A helical minibinder for the very short patch repair endonuclease of Fibrobacter

An exposed isoleucine sits at the centre of this site, on a helix of the very short patch repair endonuclease from Fibrobacter. Other aliphatic side chains lie beside it, and polar and charged ones surround the patch. All structures and binding outcomes described here come from computer modelling, and none has been measured in the laboratory.

Target sequence: MAARVKKKKPMTRSQMMGAVHSENTKPEVIVRKSLFHAGFRYRLHRRDLPGTPDIFVQRYGVAIFVNGCFWHQHGCKLTSRPKSNSDFWNNKFDNNIVRDIKTQHQLSLMGIRVAVIWECSLRADARVDSALVLERLENFIKSDEETIEL

Starting binder: NEERREEGIRFFDEAIERLMEVRKEGNPEELRRLLEEVLREAAERGFPSRRFRRLLERFFRYLLERFQ

In silico complex, binder last:
């Protein structure tokens, strides 16, 4: 079969999400691909910023964190609750939450806008279509809003 | 300025520690009263921001879920 020129028109967000879900792509990669598809430029893992954001969109001053729901204790269905006598786990989760909140406060004082994307919002079985979640992220980046949690 | 920023960080960090201590020894009502006190103190000292309040309220909800 002849090698064909790649499509000139971009994939729809829905088509991209379908491929992402069928391949079980990691949440952070999903977000990066969506931003690249939308034409954003970004840097990864800026160690000079509090919390080392997974993605930093420098033009808009936006730090994006892609959080695992278990480790960051989102409170959704993916967040298991440790049974009693699990002081080790409660301590670990408390430390993670405290670090997350202090980080977001420090970024705010630096004038950096923050987006938090929870892994559960990007799963194929999410209650809300992941394509809509990513569209909201793109709209947030272009807006003046200080923070969003998706 | 830098001194103001550092003061804001210390105030926030201390508020977090106070909430953690009350959770250990108090009940949900005491935790709520402390949150309200912290927010009043923040306003009096000129640290009111929507982000500050939202972060503390999120942390407060997290702590409430762990009283049980």
């Amino acid at each position: 079969m002849a090698a064909r020129v790649k499509k000139k028109k971009p994939m729809t967000r829905s088509q991209m999400m379908g491929a992402v879900h069928s391949e079980n792509t990691k949440p952070e990669v999903i977000v990066r691909k969506s931003l690249f598809h939308a034409g954003f430029r970004y840097r990864l893992h800026r160690r000079d910023l509090p919390g080392t954001p997974d993605i930093f969109v420098q033009r808009y001053g936006v730090a994006i964190f892609v959080n695992g729901c278990f480790w960051h204790q989102h409170g959704c269905k993916l967040t298991s609750r440790p049974k009693s006598n699990s002081d080790f786990w409660n301590n670990k989760f408390d430390n993670n939450i405290v670090r997350d909140i202090k980080t977001q406060h420090q970024l705010s004082l630096m004038g950096i806008r923050v987006a938090v994307i929870w892994e559960c919002s990007l799963r194929a079985d999410a209650r809300v279509d992941s394509a809509l979640v990513l569209e909201r992220l793109e709209n947030f980046i272009k807006s003046d809003e200080e923070t969003i949690e998706l | 300025n830098e001194e103001r920023r550092e003061e804001g960080i210390r105030f926030f960090d201390e508020a977090i520690e106070r909430l953690m201590e009350v959770r250990k020894e108090g009940n949900p009502e005491e935790l709520r009263r402390l949150l309200e006190e912290v927010l009043r103190e923040a306003a009096e000292r000129g640290f009111p921001s929507r982000r500050f309040r939202r972060l503390l309220e999120r942390f407060f909800r997290y702590l409430l879920e762990r009283f049980q």

The isoleucine is target I101, which forms the nonpolar patch with I97 and V98. The binder covers it with F12 and I16 from helix 1 and L55 and F59 from helix 3. At one end of the site, binder R23, Y62 and R66 meet polar groups around target D94; at the other, binder R51 rests against target S108. The binder has 68 residues, so any higher number belongs to the target. Each candidate is made from, and compared with, the parent sequence, meaning the best design so far.

1. With R5M/M20K/R66S, predicted affinity decreases sharply. The parent sequence has R5 against target L109, M20 against D94, and R66 lying on F93 while hydrogen bonding to Q73 and N90. Serine is probably too short for those bonds, and lysine puts a charge in place of a nonpolar contact. The candidate has no reliable bound structure, however, so the cause is uncertain.

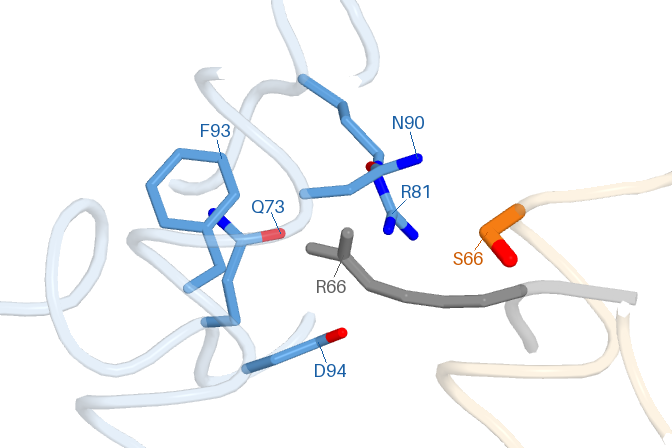
R66S is shown near target Q73, R81, N90, F93 and D94, with the old side chain gray, the new one orange and target residues blue. In every panel, a dashed line is a polar contact in that particular model; a bond that most other predictions lack is treated as absent in the text.

2. R23I/R51Q/R54W makes the modelled interaction far weaker, and no dependable complex emerges. Isoleucine cannot keep the salt bridge from R23 to target D94, glutamine shortens the side chain beside S108, and tryptophan adds bulk where R54 only grazes T147. Losing positive charge near the acidic D94, E146 and E149 may contribute.

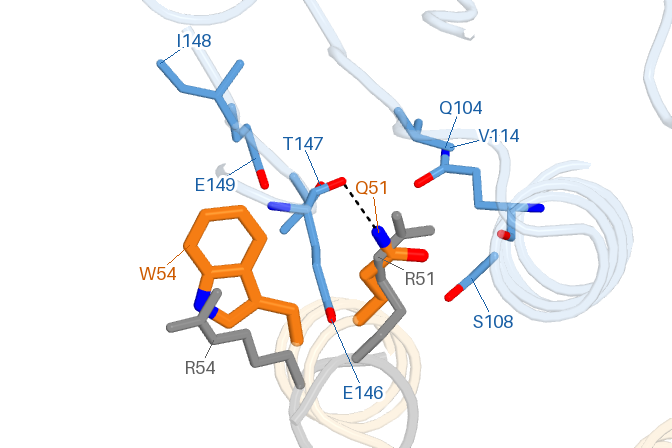
R51Q and R54W are shown with target Q104, S108, E146, T147 and E149.

3. I16Y/R66Q brings a large decrease in predicted affinity. The binder can no longer be placed with confidence. In the parent sequence I16 fits against target V98, where a tyrosine ring may be too large. Glutamine also removes the charge from position 66, by target Q73 and N90, and this candidate alone cannot separate the effects.

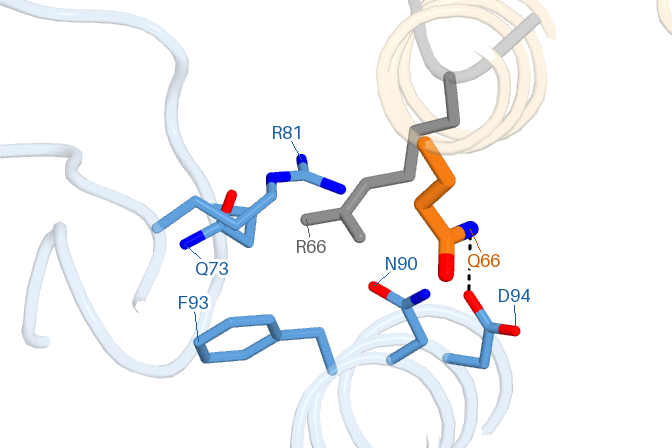
R66Q is shown with target Q73, R81, N90, F93 and D94.

4. For R5M/D13N/R58K, predicted affinity increases, and the candidate becomes the parent sequence. M5 and N13 keep their predecessors' contacts with target L109 and K102. Whereas R58 only brushes its neighbours, K58 lays its chain against I101 and forms a salt bridge with E149, and binder R66 gains contact with R81. Lysine's hydrocarbon stem and charged tip suit a boundary between nonpolar and acidic surface, a plausible source of the gain, though no substitution is isolated.

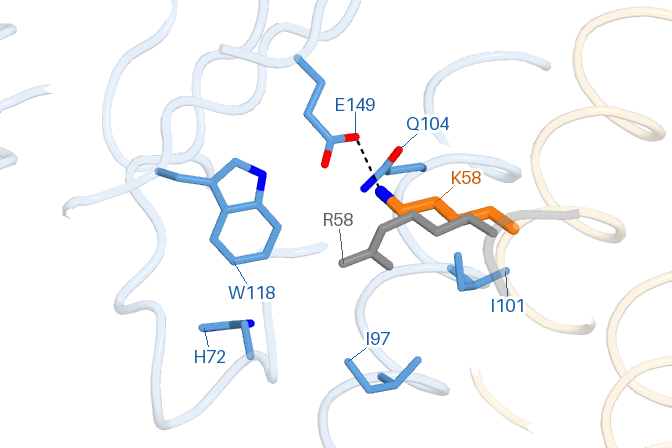
R58K is shown with target H72, I97, I101, Q104, W118 and E149.

5. The modelled interaction gets much weaker with F12A/L55V. In the parent sequence both residues cover target I101 and H105, and L55 also reaches Q104. Shrinking them together probably leaves a gap at the centre of the interface, although the model offers no trustworthy complex in which to see it.

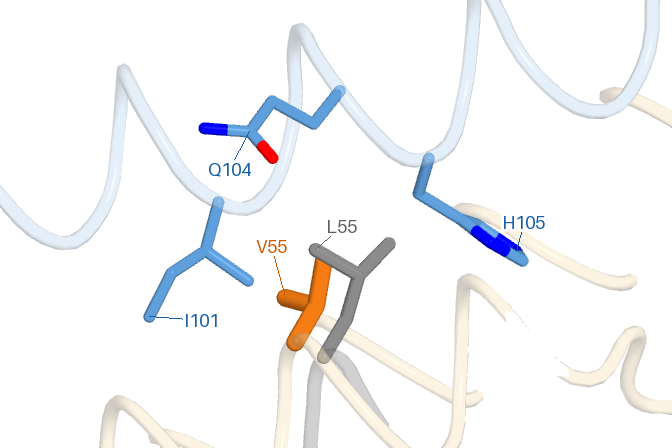
L55V is shown with target I101, Q104 and H105.

6. E17D/M20L strengthens the modelled interaction, and both substitutions are carried forward. E17 hardly reaches target K102, but D17 forms a salt bridge with it, suggesting that the shorter acid is better placed. L20 lies against D94 as methionine does. Binder I16 also gains contact with I101, while I9 leaves L109. The new ion pair and the added central contact may both help.

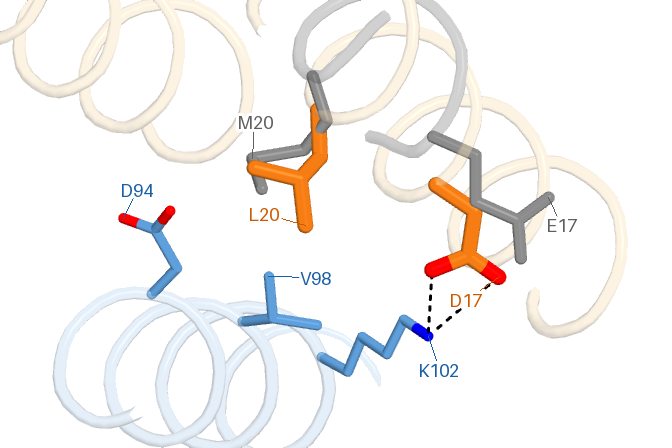
M20L and E17D are shown with target D94, V98 and K102.

7. I16V/R66Q leaves predicted affinity about the same, and the parent sequence stays. Valine retains target V98 and K102 but no longer reaches I101. Q66 exchanges the arginine's hydrogen bonds to Q73 and N90 for contact with R81, while binder Y62 gains a hydrogen bond to R81 and F12 meets K102. Since R66Q is tolerated here, I16Y becomes the likelier cause of the loss in candidate 3.

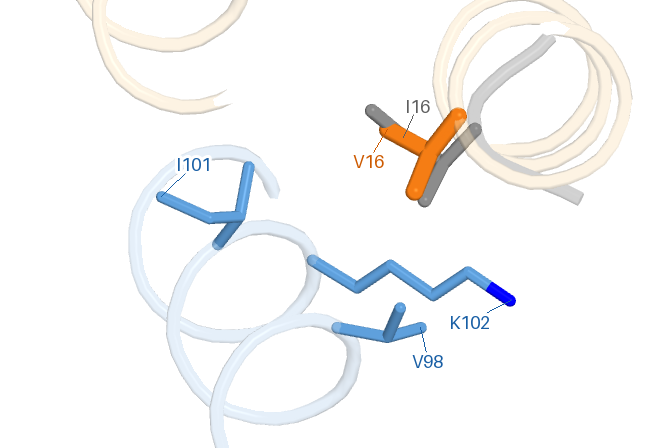
I16V is shown with target V98, I101 and K102.

8. Predicted affinity decreases with E7A/I9G/K24R. Position 7 has no lasting target contact in either form. G9 loses the isoleucine's contact with Q106, while R24 gains a hydrogen bond to N91. Elsewhere, binder M5 leaves M110, and R51 trades its hydrogen bonds to Q104 and T147 for one to the backbone of E146. That rearrangement may be costly, but the contacts do not show which substitution causes it.

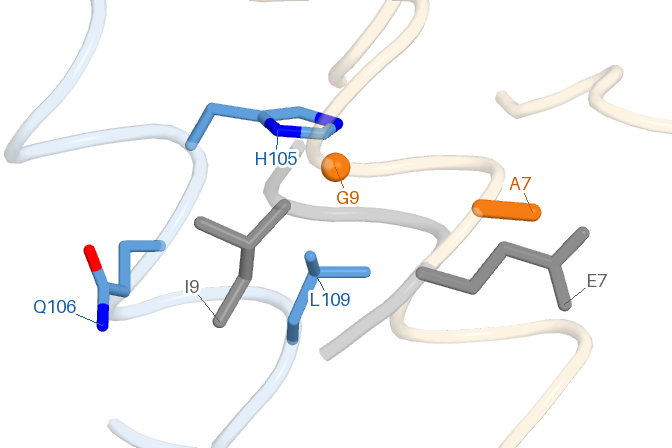
I9G and E7A are shown with target H105, Q106 and L109.

9. L20F/F59L/Y62F weakens the modelled interaction greatly, leaving no credible bound arrangement. Y62 normally lies across target D94 and I97 and hydrogen bonds to D94, which phenylalanine, lacking the hydroxyl, cannot do. The candidate also adds a ring at position 20, beside D94, and reshapes position 59 over I97, V98 and I101. Poorer complementarity around the aspartate is one possible explanation.

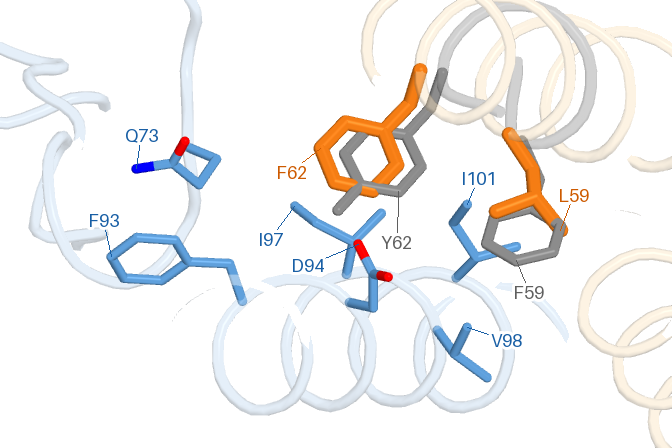
Y62F and F59L are shown with target Q73, F93, D94, I97, V98 and I101.

10. After N1S/R23K/R66Q, the modelled interaction is essentially unchanged, so the substitutions are not kept. Position 1 stays clear of the target, and K23 preserves the salt bridge to D94. Q66 hydrogen bonds to D94 in place of Q73 and N90, and binder Y62 again gains a bond to R81. This polar end of the site appears to accept alternative pairings.

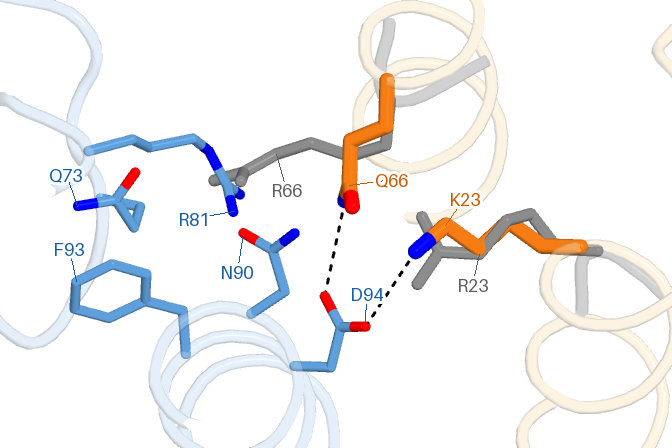
R66Q and R23K are shown with target Q73, R81, N90, F93 and D94.

11. I9A/R51K/R66A lowers predicted affinity. K51 touches target S108 and forms a salt bridge with E146, but gives up the arginine's hydrogen bonds to Q104 and T147. A66 loses the bonds to Q73 and N90 with nothing in return, A9 only skims the surface, and binder M5 leaves M110. The new ion pair apparently cannot offset these losses; arginine's branched tip can bridge polar groups in a way lysine's seldom does.

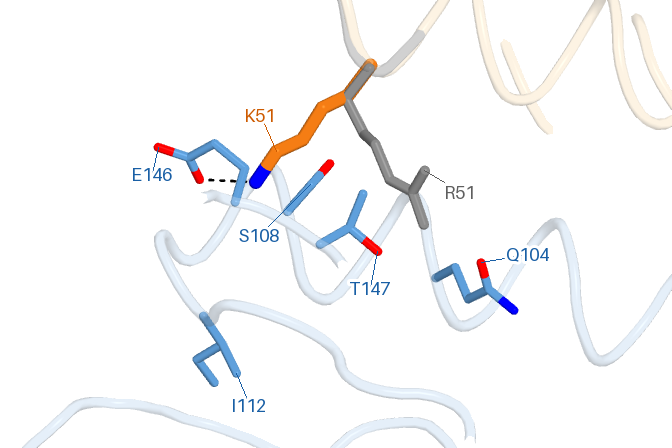
R51K is shown with target Q104, S108, I112, E146 and T147.

12. I9G/L35Y/S49T increases predicted affinity and gives the new parent sequence. The contacts do not explain why. Position 35 in helix 2 and position 49 in a loop stay off the target, and G9 loses contact with Q106. Binder M5 also slips from L109 and M110, and R66 loses its bond to Q73. An effect on the binder's own fold is possible. Since I9G appears in the weaker candidate 8 too, glycine cannot be assumed to help.

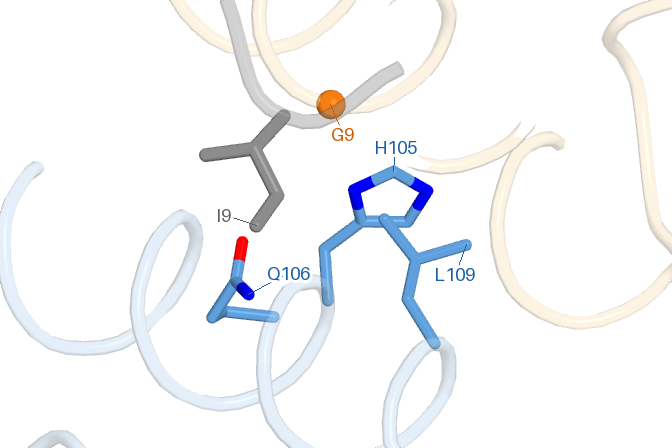
I9G is shown with target H105, Q106 and L109.

13. With E21Q/V22T/F59A, predicted affinity holds roughly level, and the parent sequence is retained. Positions 21 and 22 make no consistent target contact. F59 spans I97, V98 and I101, whereas alanine just grazes I101. Binder L20 shifts from D94 to V98, perhaps compensating in part, while I16 leaves I101 and R66 leaves R81. The ring at position 59 thus seems dispensable here despite its broad contact, which points toward L20F or Y62F in candidate 9.

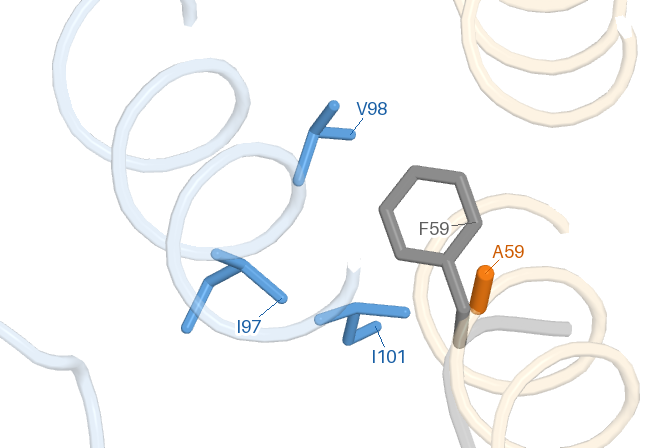
F59A is shown with target I97, V98 and I101.

14. The modelled interaction becomes far weaker with F12M/K24H/Y62H, and the binder's placement is unreliable. Methionine replaces the flat ring over target I101 and H105 with a flexible chain. Histidine is shorter than Y62, which now hydrogen bonds to both R81 and D94. K24 scarcely meets N91, so the two aromatic replacements are the likelier causes.

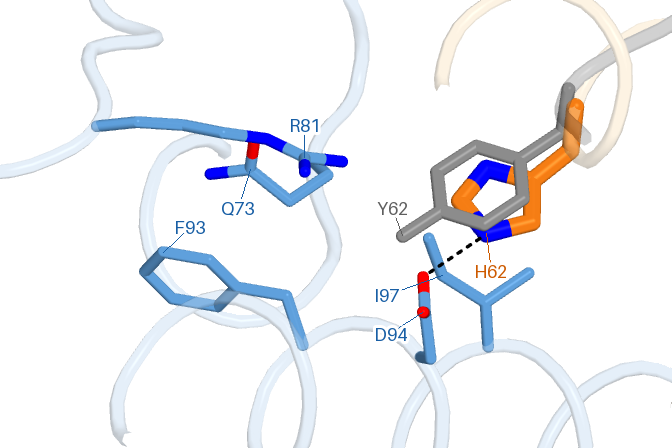
Y62H is shown with target Q73, R81, F93, D94 and I97.

15. E14D/K24R has no appreciable effect on predicted affinity and is not carried forward. Both substitutions conserve charge. Position 14 stays off the target, and R24 loses the lysine's faint contact with N91. The hydrogen bond seen in candidate 8 does not recur, suggesting that it is incidental.

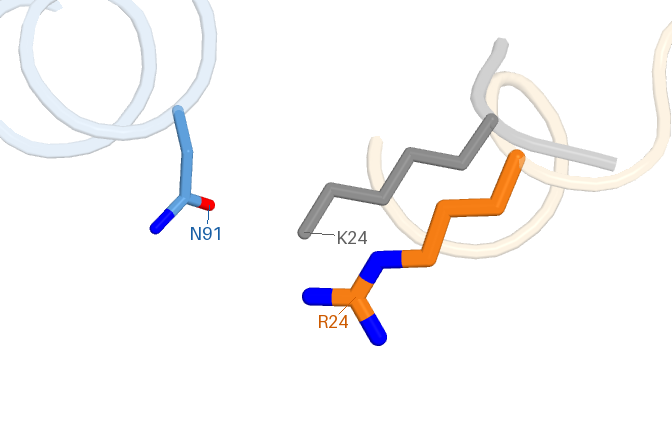
K24R is shown with target N91.

16. With R51M/F52S/Y62H, the modelled interaction gets weaker. M51 lies against target S108, E146 and T147 but lacks the hydrogen bonds to Q104 and T147. S52 replaces a ring contact with H105 by a hydrogen bond. H62 keeps I97 and the bond to D94 but loses R81, and binder K58 comes away from I101. The loss may be spread across these sites. Because a complex still forms in the model with Y62H, F12M probably contributes to the larger decrease in candidate 14.

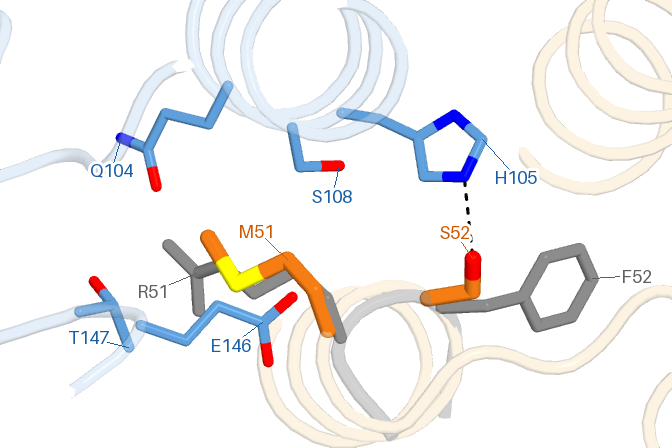
R51M and F52S are shown with target Q104, H105, S108, E146 and T147.

17. G8A/R66Q leaves the modelled interaction much as it is, and the parent sequence stands. G8 only brushes target H105, while the methyl group of A8 reaches L109. R66 hydrogen bonds to N90 but lies against the like charge of R81; Q66 avoids that pairing and bonds to D94 instead. Gains and losses may cancel, or these edge contacts may simply matter little.

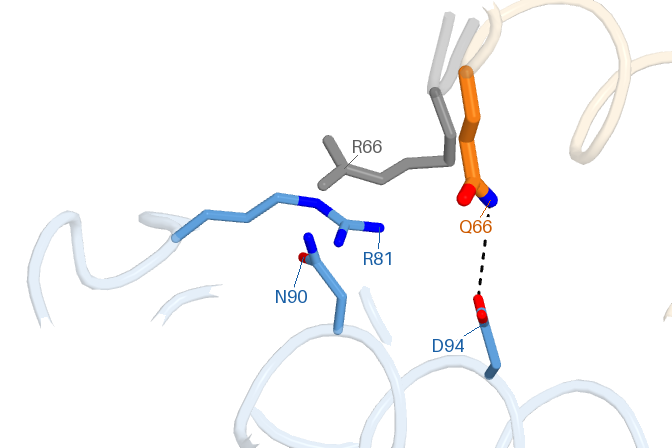
R66Q is shown with target R81, N90 and D94.

18. Predicted affinity decreases steeply for M5F/F12Y/Y62K, which yields no convincing complex. F5 adds bulk where methionine lightly meets target L109, and Y12 adds a hydroxyl to the ring covering I101 and H105. K62 removes the ring that lies on I97 and brings a positive charge toward R81. Either of the last two could plausibly disrupt the fit.

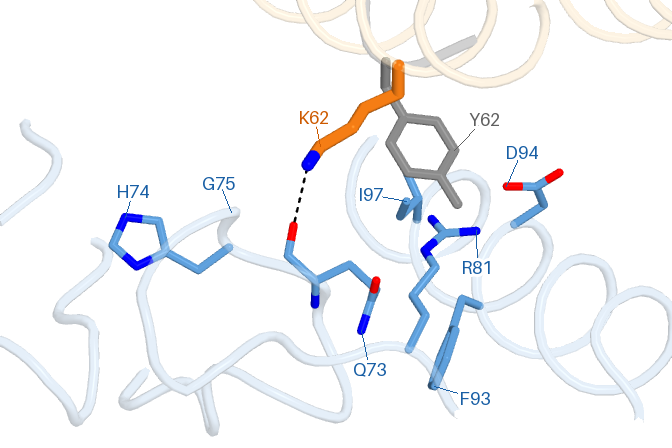
Y62K is shown with target Q73, R81, F93, D94 and I97.

The best design is candidate 12, which carries R5M/I9G/D13N/E17D/M20L/L35Y/S49T/R58K. Its predicted affinity is far higher than that of the starting binder, and its interface is modelled with confidence.

Final binder: NEERMEEGGRFFNEAIDRLLEVRKEGNPEELRRLYEEVLREAAERGFPTRRFRRLLEKFFRYLLERFQ

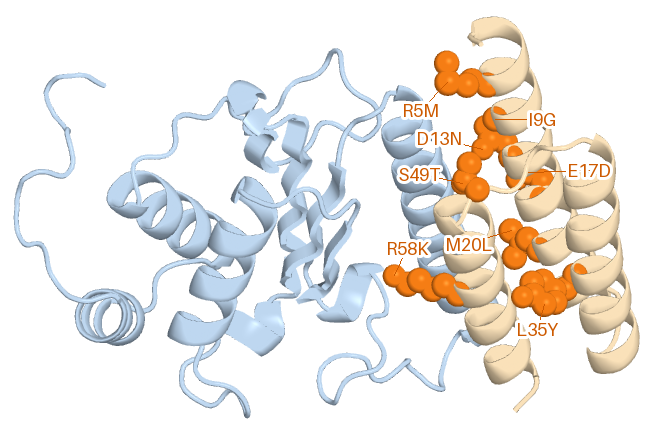
The final complex is shown with the target pale blue, the binder pale orange and the side chains that differ from the start as orange spheres.

The predictions favor close nonpolar cover of target V98, I101 and H105, supplied by phenylalanine at binder position 12, leucine at 55 and a modest branched side chain at 16. Position 59 lies over the same patch but can accept alanine. Around this centre they favor tyrosine at 62, resting on I97 and bonding to R81 and D94, and arginine at 51, bridging Q104 and T147. Aspartate at 17 and lysine at 58 pair with target K102 and E149, and leucine suits position 20. Position 66 accepts either arginine or glutamine.

The predictions argue against replacing F12, R51 or Y62, even conservatively, since every candidate that does so has lower predicted affinity. They also disfavor an aromatic ring at 16 or 20, lysine at 20, and very short side chains at 66. Each of these is tested only alongside other substitutions, so the preferences remain inferences.